Q: Here is the target, an HSF-type DNA-binding domain-containing protein from Brassicaceae: MALNFPKGVSVFHMRIYKVVEDPSSDSVISWGKDNNSFVIWNLEEFTRRDIVGDFDCSRFSEFRSELRYYGFKRIKKGSGELEYGNEDFVRGQPERLKTMMIKAWRKNKAKFKARKAAEELQRLQI

And here is the starting antibody Fv: VH: QVQLKESGPGLVAPSQSLSITCTVSGFSLTDYGVNWIRQPPGKGLEWLGMIWKNGRKNYNSALKSRLSITKDNSKSQVFLKMNSLQTDDTARYYCARNIGRGLSPNAIGYWGQGTLVTVSA VL: DIQMTQTTSSLSASLGDRVTISCRASHDISFYLNWYQQKPDGTLKLLIYYLDNLHSGVPSRFSGSGSGTDYSLTISNLEQEDVATYFCQQSSNEEWTFGGGTKLEIK

Where do they meet?

A: The heavy chain (HC) faces mainly the target's stretch from Gly53 to Tyr70. The light chain (LC) faces its N-terminal region and helical residues from Lys98 to Lys109. Numbering is sequential along each chain, and residues without HC or LC are the target's. All structures and binding effects here are predictions and may be mistaken.

Q: Is binding worse or better with LC Tyr50 to Arg?

A: Worse, by prediction. This CDR-L2 tyrosine rests against Trp105, and the variant has no reliable pose. Arginine probably replaces the ring contact poorly.

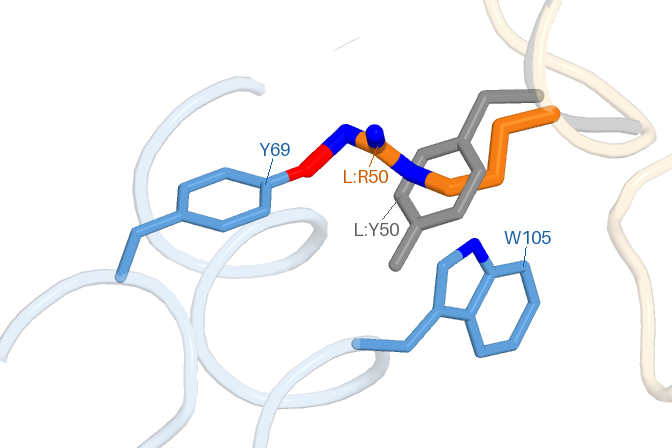
LC Tyr50 to Arg beside Tyr69 and Trp105, with the old side chain gray, the new one orange and target residues blue. Each close-up shows one of several predicted models, with close polar atoms joined by dashes; a bond that most other predictions lack is treated as absent in the text.

Q: Following LC Tyr50 to Val, LC Asp52 to Gln and LC Asn93 to Tyr, how does the binder compare?

A: It is predicted to bind comparably, so the starting design stays. CDR-L2 gives up the ring against Trp105 and the charge paired with Lys109, while the replaced CDR-L3 asparagine only grazes Val11. The new pose is uncertain, leaving the tolerance unexplained.

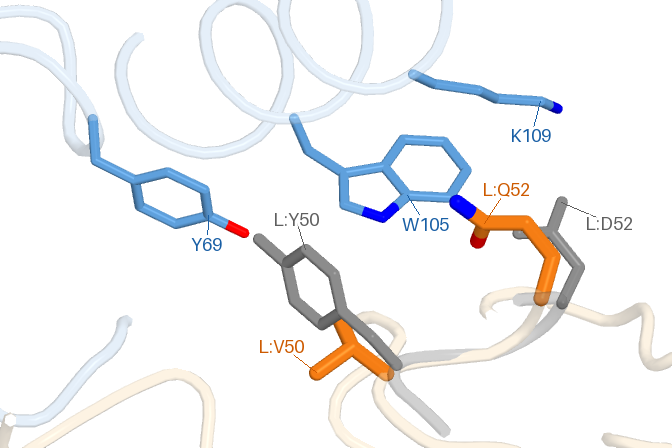
LC Asp52 to Gln and LC Tyr50 to Val, with Tyr69, Trp105 and Lys109.

Q: I'm worried HC Leu103 to Lys might wreck binding. Should I be?

A: Yes, binding is predicted to worsen. This CDR-H3 leucine nestles against Phe12 and Phe55. Lysine cannot be placed reliably, but burying a charge between those rings is likely costly.

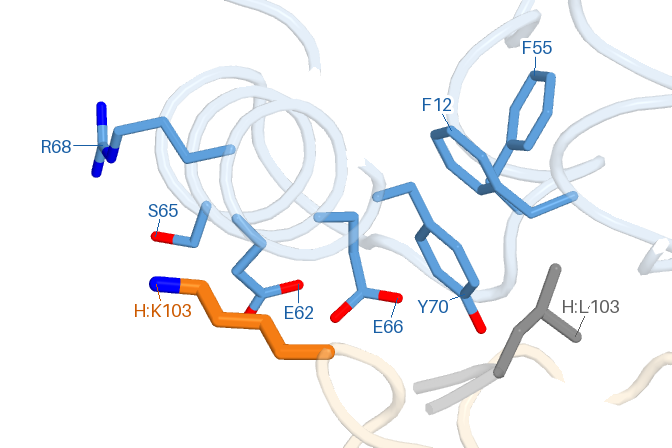
HC Leu103 to Lys, overlaid on the earlier pose, with Phe12, Phe55, Glu66 and Tyr70.

Q: Is binding preserved, improved or reduced following HC Leu103 to Pro, LC Ser30 to Asp and LC Tyr50 to Ile?

A: Predicted binding is reduced, with no clear pose. The step alters the contacts with both phenylalanines and Trp105, and replaces a CDR-L1 serine that hydrogen-bonds to the Gly8 backbone. Any of these could be responsible.

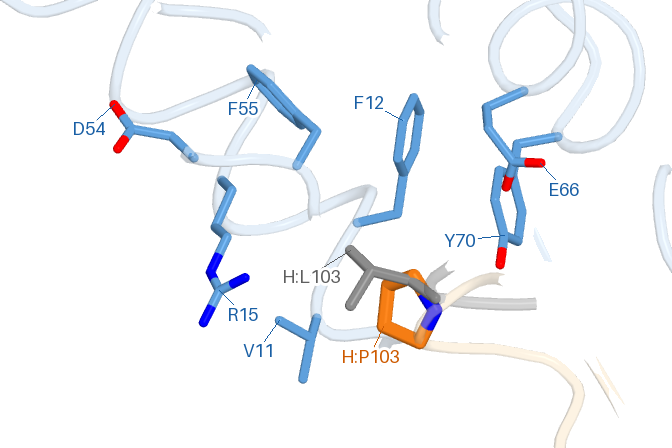
HC Leu103 to Pro, with Phe12, Phe55 and Tyr70.

Q: With HC Trp52 to Tyr, does the binder become less sticky?

A: No, it is predicted to be stickier, and this becomes the best design so far. Either CDR-H2 ring lies against Asp56. HC Leu103 now reaches Asp56 too, while LC Ser30 leaves Met101. The smaller ring may let the HC loops settle closer.

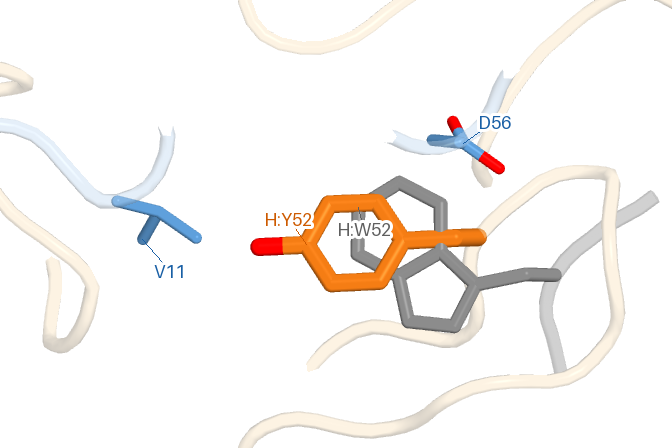
HC Trp52 to Tyr, with Val11 and Asp56.

Q: Is adding LC Phe31 to Asp an improvement?

A: No, it is a large predicted setback. This CDR-L1 phenylalanine covers Ile102 and Trp105. The variant's pose is unresolved, but a short carboxylate seems poorly suited to that hydrophobic helix face.

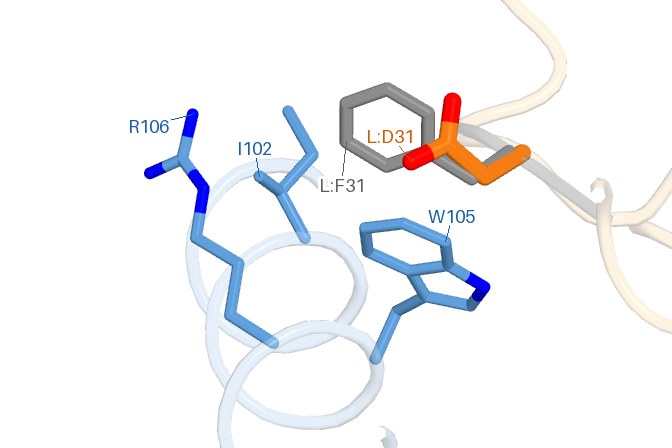
LC Phe31 to Asp, overlaid on the earlier pose, with Ile102, Trp105 and Arg106.

Q: Is binding worse or better with HC Ser104 to Asn, LC Tyr49 to Gln and LC Tyr50 to Phe?

A: Far worse, in the prediction. Beforehand, HC Ser104 in CDR-H3 hydrogen-bonds to Glu66, LC Tyr50 meets Trp105, and framework LC Tyr49 has no consistent target contact. No dependable pose emerges, and the three effects cannot be separated.

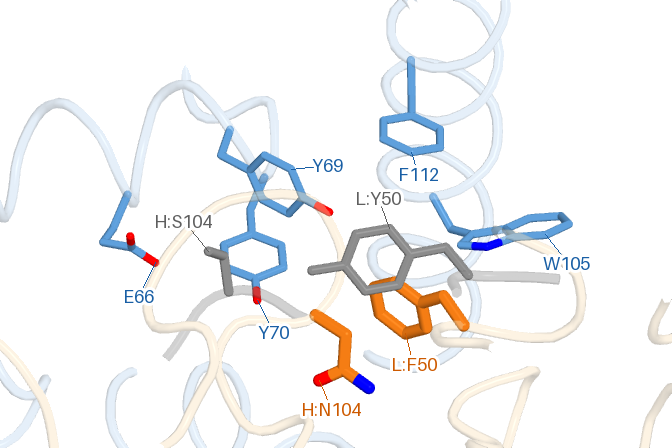
LC Tyr50 to Phe and HC Ser104 to Asn, with Glu66, Tyr69, Tyr70, Trp105 and Phe112.

Q: How does LC Asp52 to Tyr compare with the best design so far?

A: It is expected to bind worse. The ring leans on Trp105 and Lys109, but the Lys109 salt bridge disappears. HC Ser104 gains a hydrogen bond to Tyr70, and HC Pro105 leaves Tyr69. The new contacts apparently fail to repay the losses.

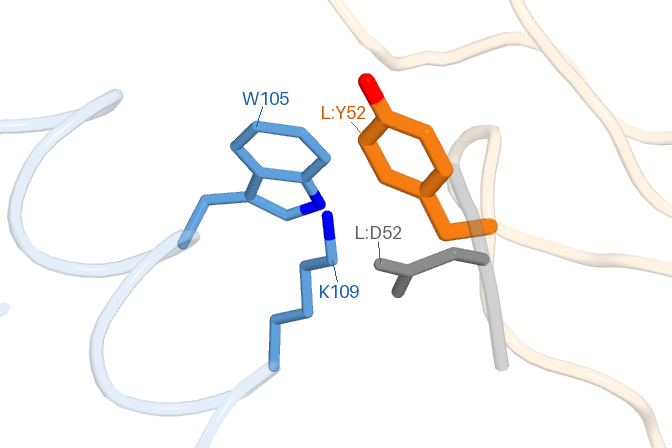
LC Asp52 to Tyr, with Trp105 and Lys109.

Q: Should I worry about HC Ser104 to Trp?

A: Yes, predicted binding worsens sharply. Serine bonds to Glu66 through both backbone and side chain. Tryptophan has no trustworthy pose and is probably too bulky here.

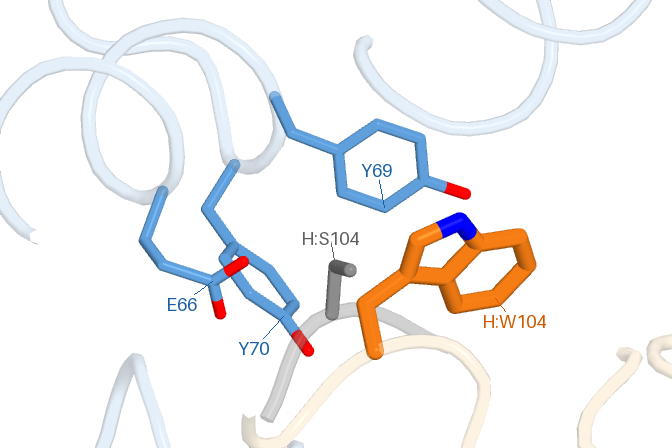
HC Ser104 to Trp, with Glu66, Tyr69 and Tyr70.

Q: Is binding preserved, improved or reduced following HC Ser104 to Gly, LC Tyr50 to Leu and LC Ser92 to Arg?

A: Reduced, as modelled, and the binder shifts. HC Gly104 trades the Glu66 bonds for a backbone bond to Tyr70, and LC Arg92 in CDR-L3 finds no lasting partner. HC Arg101 gains Ser65 and Glu66, but LC positions 31, 50 and 51 all leave Trp105, which may outweigh that.

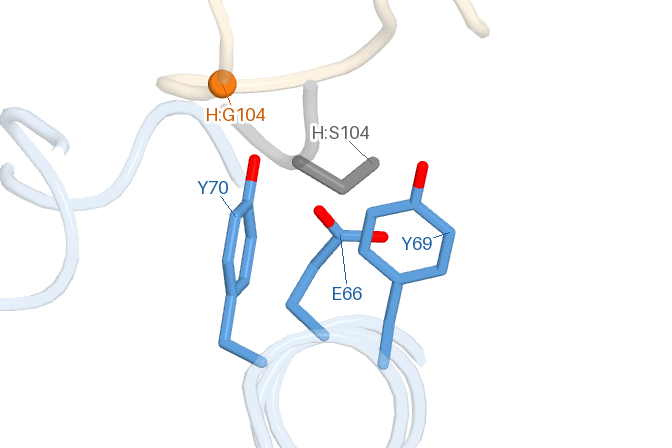
HC Ser104 to Gly, with Glu66, Tyr69 and Tyr70.

Q: With HC Arg56 to Lys, HC Leu103 to Phe and LC Phe31 to Ala, is the binder less sticky?

A: Yes, much less by prediction, and its pose is uncertain. Lysine keeps the charge that pairs with Asp54, but phenylalanine may crowd Phe12 and Phe55, and alanine removes the ring covering Ile102 and Trp105. Their individual costs are unknown.

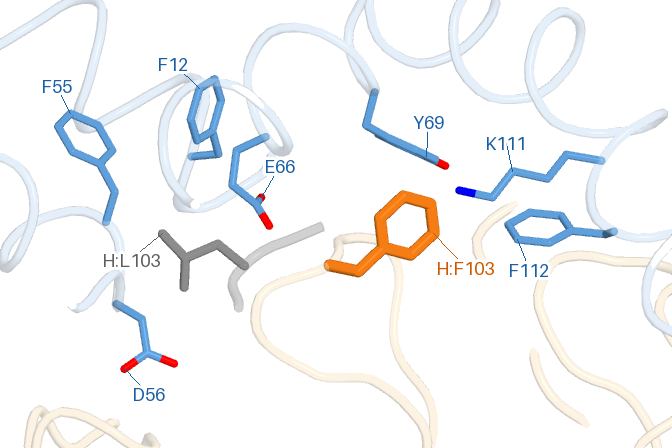
HC Leu103 to Phe, overlaid on the earlier pose, with Phe12, Phe55 and Asp56.

Q: Is combining LC Asp28 to Ser, LC Leu54 to Val and LC Asn93 to Pro an improvement?

A: No, it is a large predicted move backward, without a settled pose. These residues, one in each LC CDR, have little or no target contact, so contacts don't explain it. Altered loop shape is one possibility.

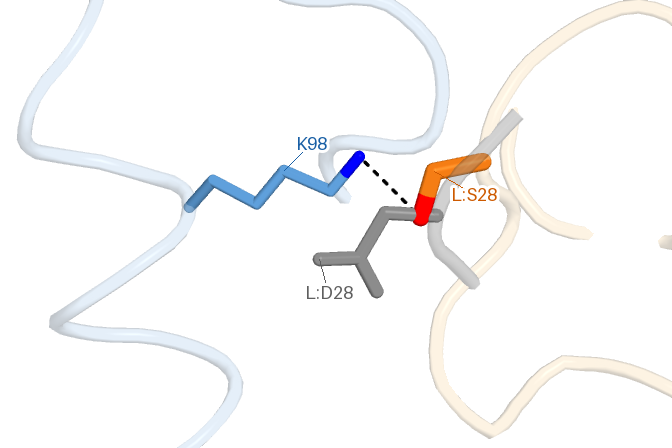
LC Asp28 to Ser, with Lys98.

Q: Is binding worse or better with HC Arg56 to Glu?

A: It is predicted to be worse. Glutamate turns this CDR-H2 position's repulsion with Arg15 into a salt bridge, but loses the Asp54 salt bridge and the hydrogen bond to the Gly53 backbone. Those seem to matter more.

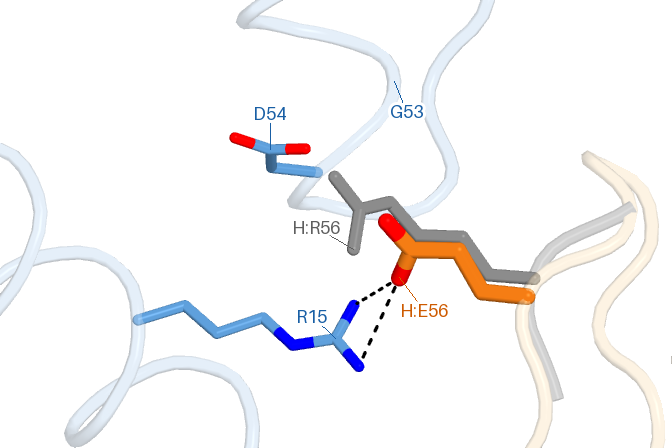
HC Arg56 to Glu, with Arg15, Gly53 and Asp54.

Q: Following LC Asn93 to Gly, how does the binder compare?

A: It is predicted to bind better, and the substitution is kept. Glycine only brushes Gly8 and Val9, but LC Glu94 now meets Met14, HC Arg56 lies against Arg15, and the HC Leu103 backbone bonds to Glu66. Added flexibility in CDR-L3 may help indirectly.

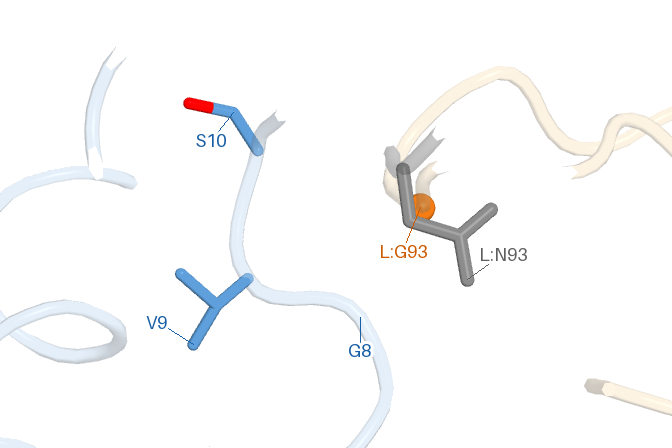
LC Asn93 to Gly, with Gly8, Val9 and Ser10.

Q: Might LC Asp28 to Gln wreck binding?

A: Yes, it is predicted to worsen greatly. This CDR-L1 position loses its backbone hydrogen bond to Lys98, and HC Leu103 and HC Ser104 lose theirs to Glu66. LC Glu94 gains a salt bridge with Arg15, apparently too little compensation. A short acid may suit the space near Lys98.

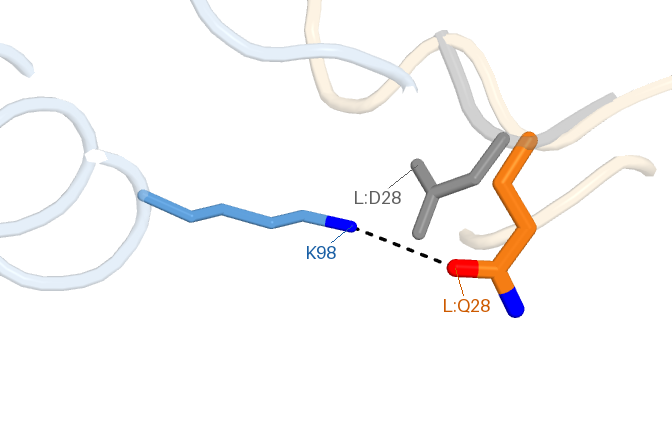
LC Asp28 to Gln beside Lys98, with the old binder overlaid on the new pose.

Q: Is binding preserved, improved or reduced following HC Lys53 to Arg, HC Gly102 to Leu and HC Ser104 to Asn?

A: Improved, by prediction, and all three carry forward. In CDR-H2, HC Arg53 forms salt bridges with Asp56 and Glu62, where lysine pairs only with Glu62. In CDR-H3, HC Leu102 lies along Glu62 and Glu66, where glycine offers little, and HC Asn104 hydrogen-bonds to Glu66 and Tyr70. None earns sole credit, and the same asparagine appears in an earlier, much poorer combination.

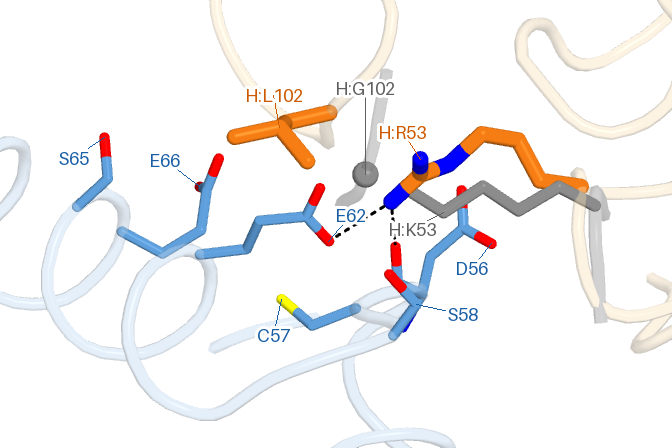
HC Lys53 to Arg and HC Gly102 to Leu, with Asp56, Glu62 and Glu66.

Q: Is combining LC Phe31 to Leu, LC Asn53 to Asp and LC Ser92 to Ile an improvement?

A: No, predicted binding falls steeply. LC Leu31 keeps Trp105 but loses Ile102. LC Asp53 in CDR-L2 exchanges contact with Phe112 for a Lys109 salt bridge. LC Ile92 touches Gly8 through Ser10 but lacks serine's hydrogen bond to the Gly8 backbone. CDR-H3 also lets go of Arg115, so several losses may contribute.

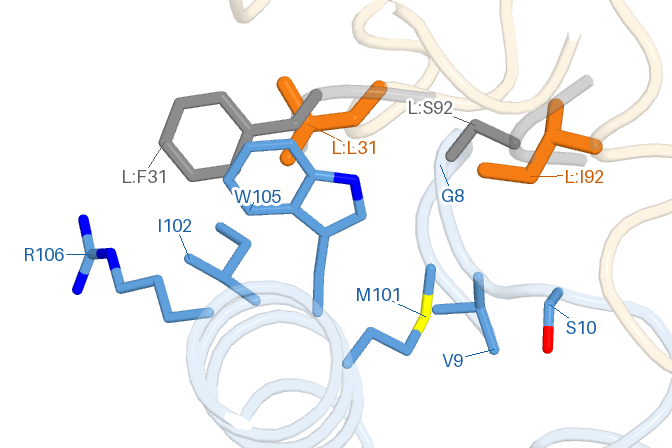
LC Ser92 to Ile and LC Phe31 to Leu, with Gly8, Val9, Ser10, Ile102 and Trp105.

Q: Which design is best overall?

A: The one carrying HC Tyr52, HC Arg53, HC Leu102, HC Asn104 and LC Gly93. It has a confidently modelled interface and is predicted to bind far better than the start: VH: QVQLKESGPGLVAPSQSLSITCTVSGFSLTDYGVNWIRQPPGKGLEWLGMIYRNGRKNYNSALKSRLSITKDNSKSQVFLKMNSLQTDDTARYYCARNIGRLLNPNAIGYWGQGTLVTVSA VL: DIQMTQTTSSLSASLGDRVTISCRASHDISFYLNWYQQKPDGTLKLLIYYLDNLHSGVPSRFSGSGSGTDYSLTISNLEQEDVATYFCQQSSGEEWTFGGGTKLEIK

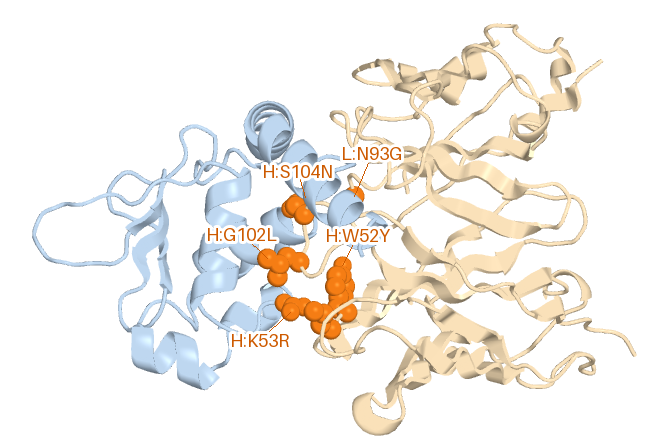
The final complex, with the target pale blue, the binder pale orange and side chains that differ from the start as orange spheres.

Q: What does this target want from a binder?

A: The predictions favor two hydrophobic anchors: leucine at HC 103 against Phe12 and Phe55, and aromatic rings at LC 31 and, less certainly, LC 50 around Trp105. They favor arginines at HC 53 and HC 56 facing Asp54, Asp56 and Glu62, and aspartates at LC 28 and LC 52 near Lys98 and Lys109, though one combination tolerates LC Gln52.

Tyrosine at HC 52 and glycine at LC 93 each help as single substitutions, while HC Arg53, HC Leu102 and HC Asn104 are supported only together. The predictions argue against charging the hydrophobic anchors, putting a large ring at HC 104, reversing the charge at HC 56, or assuming that a lightly contacting residue is free to change.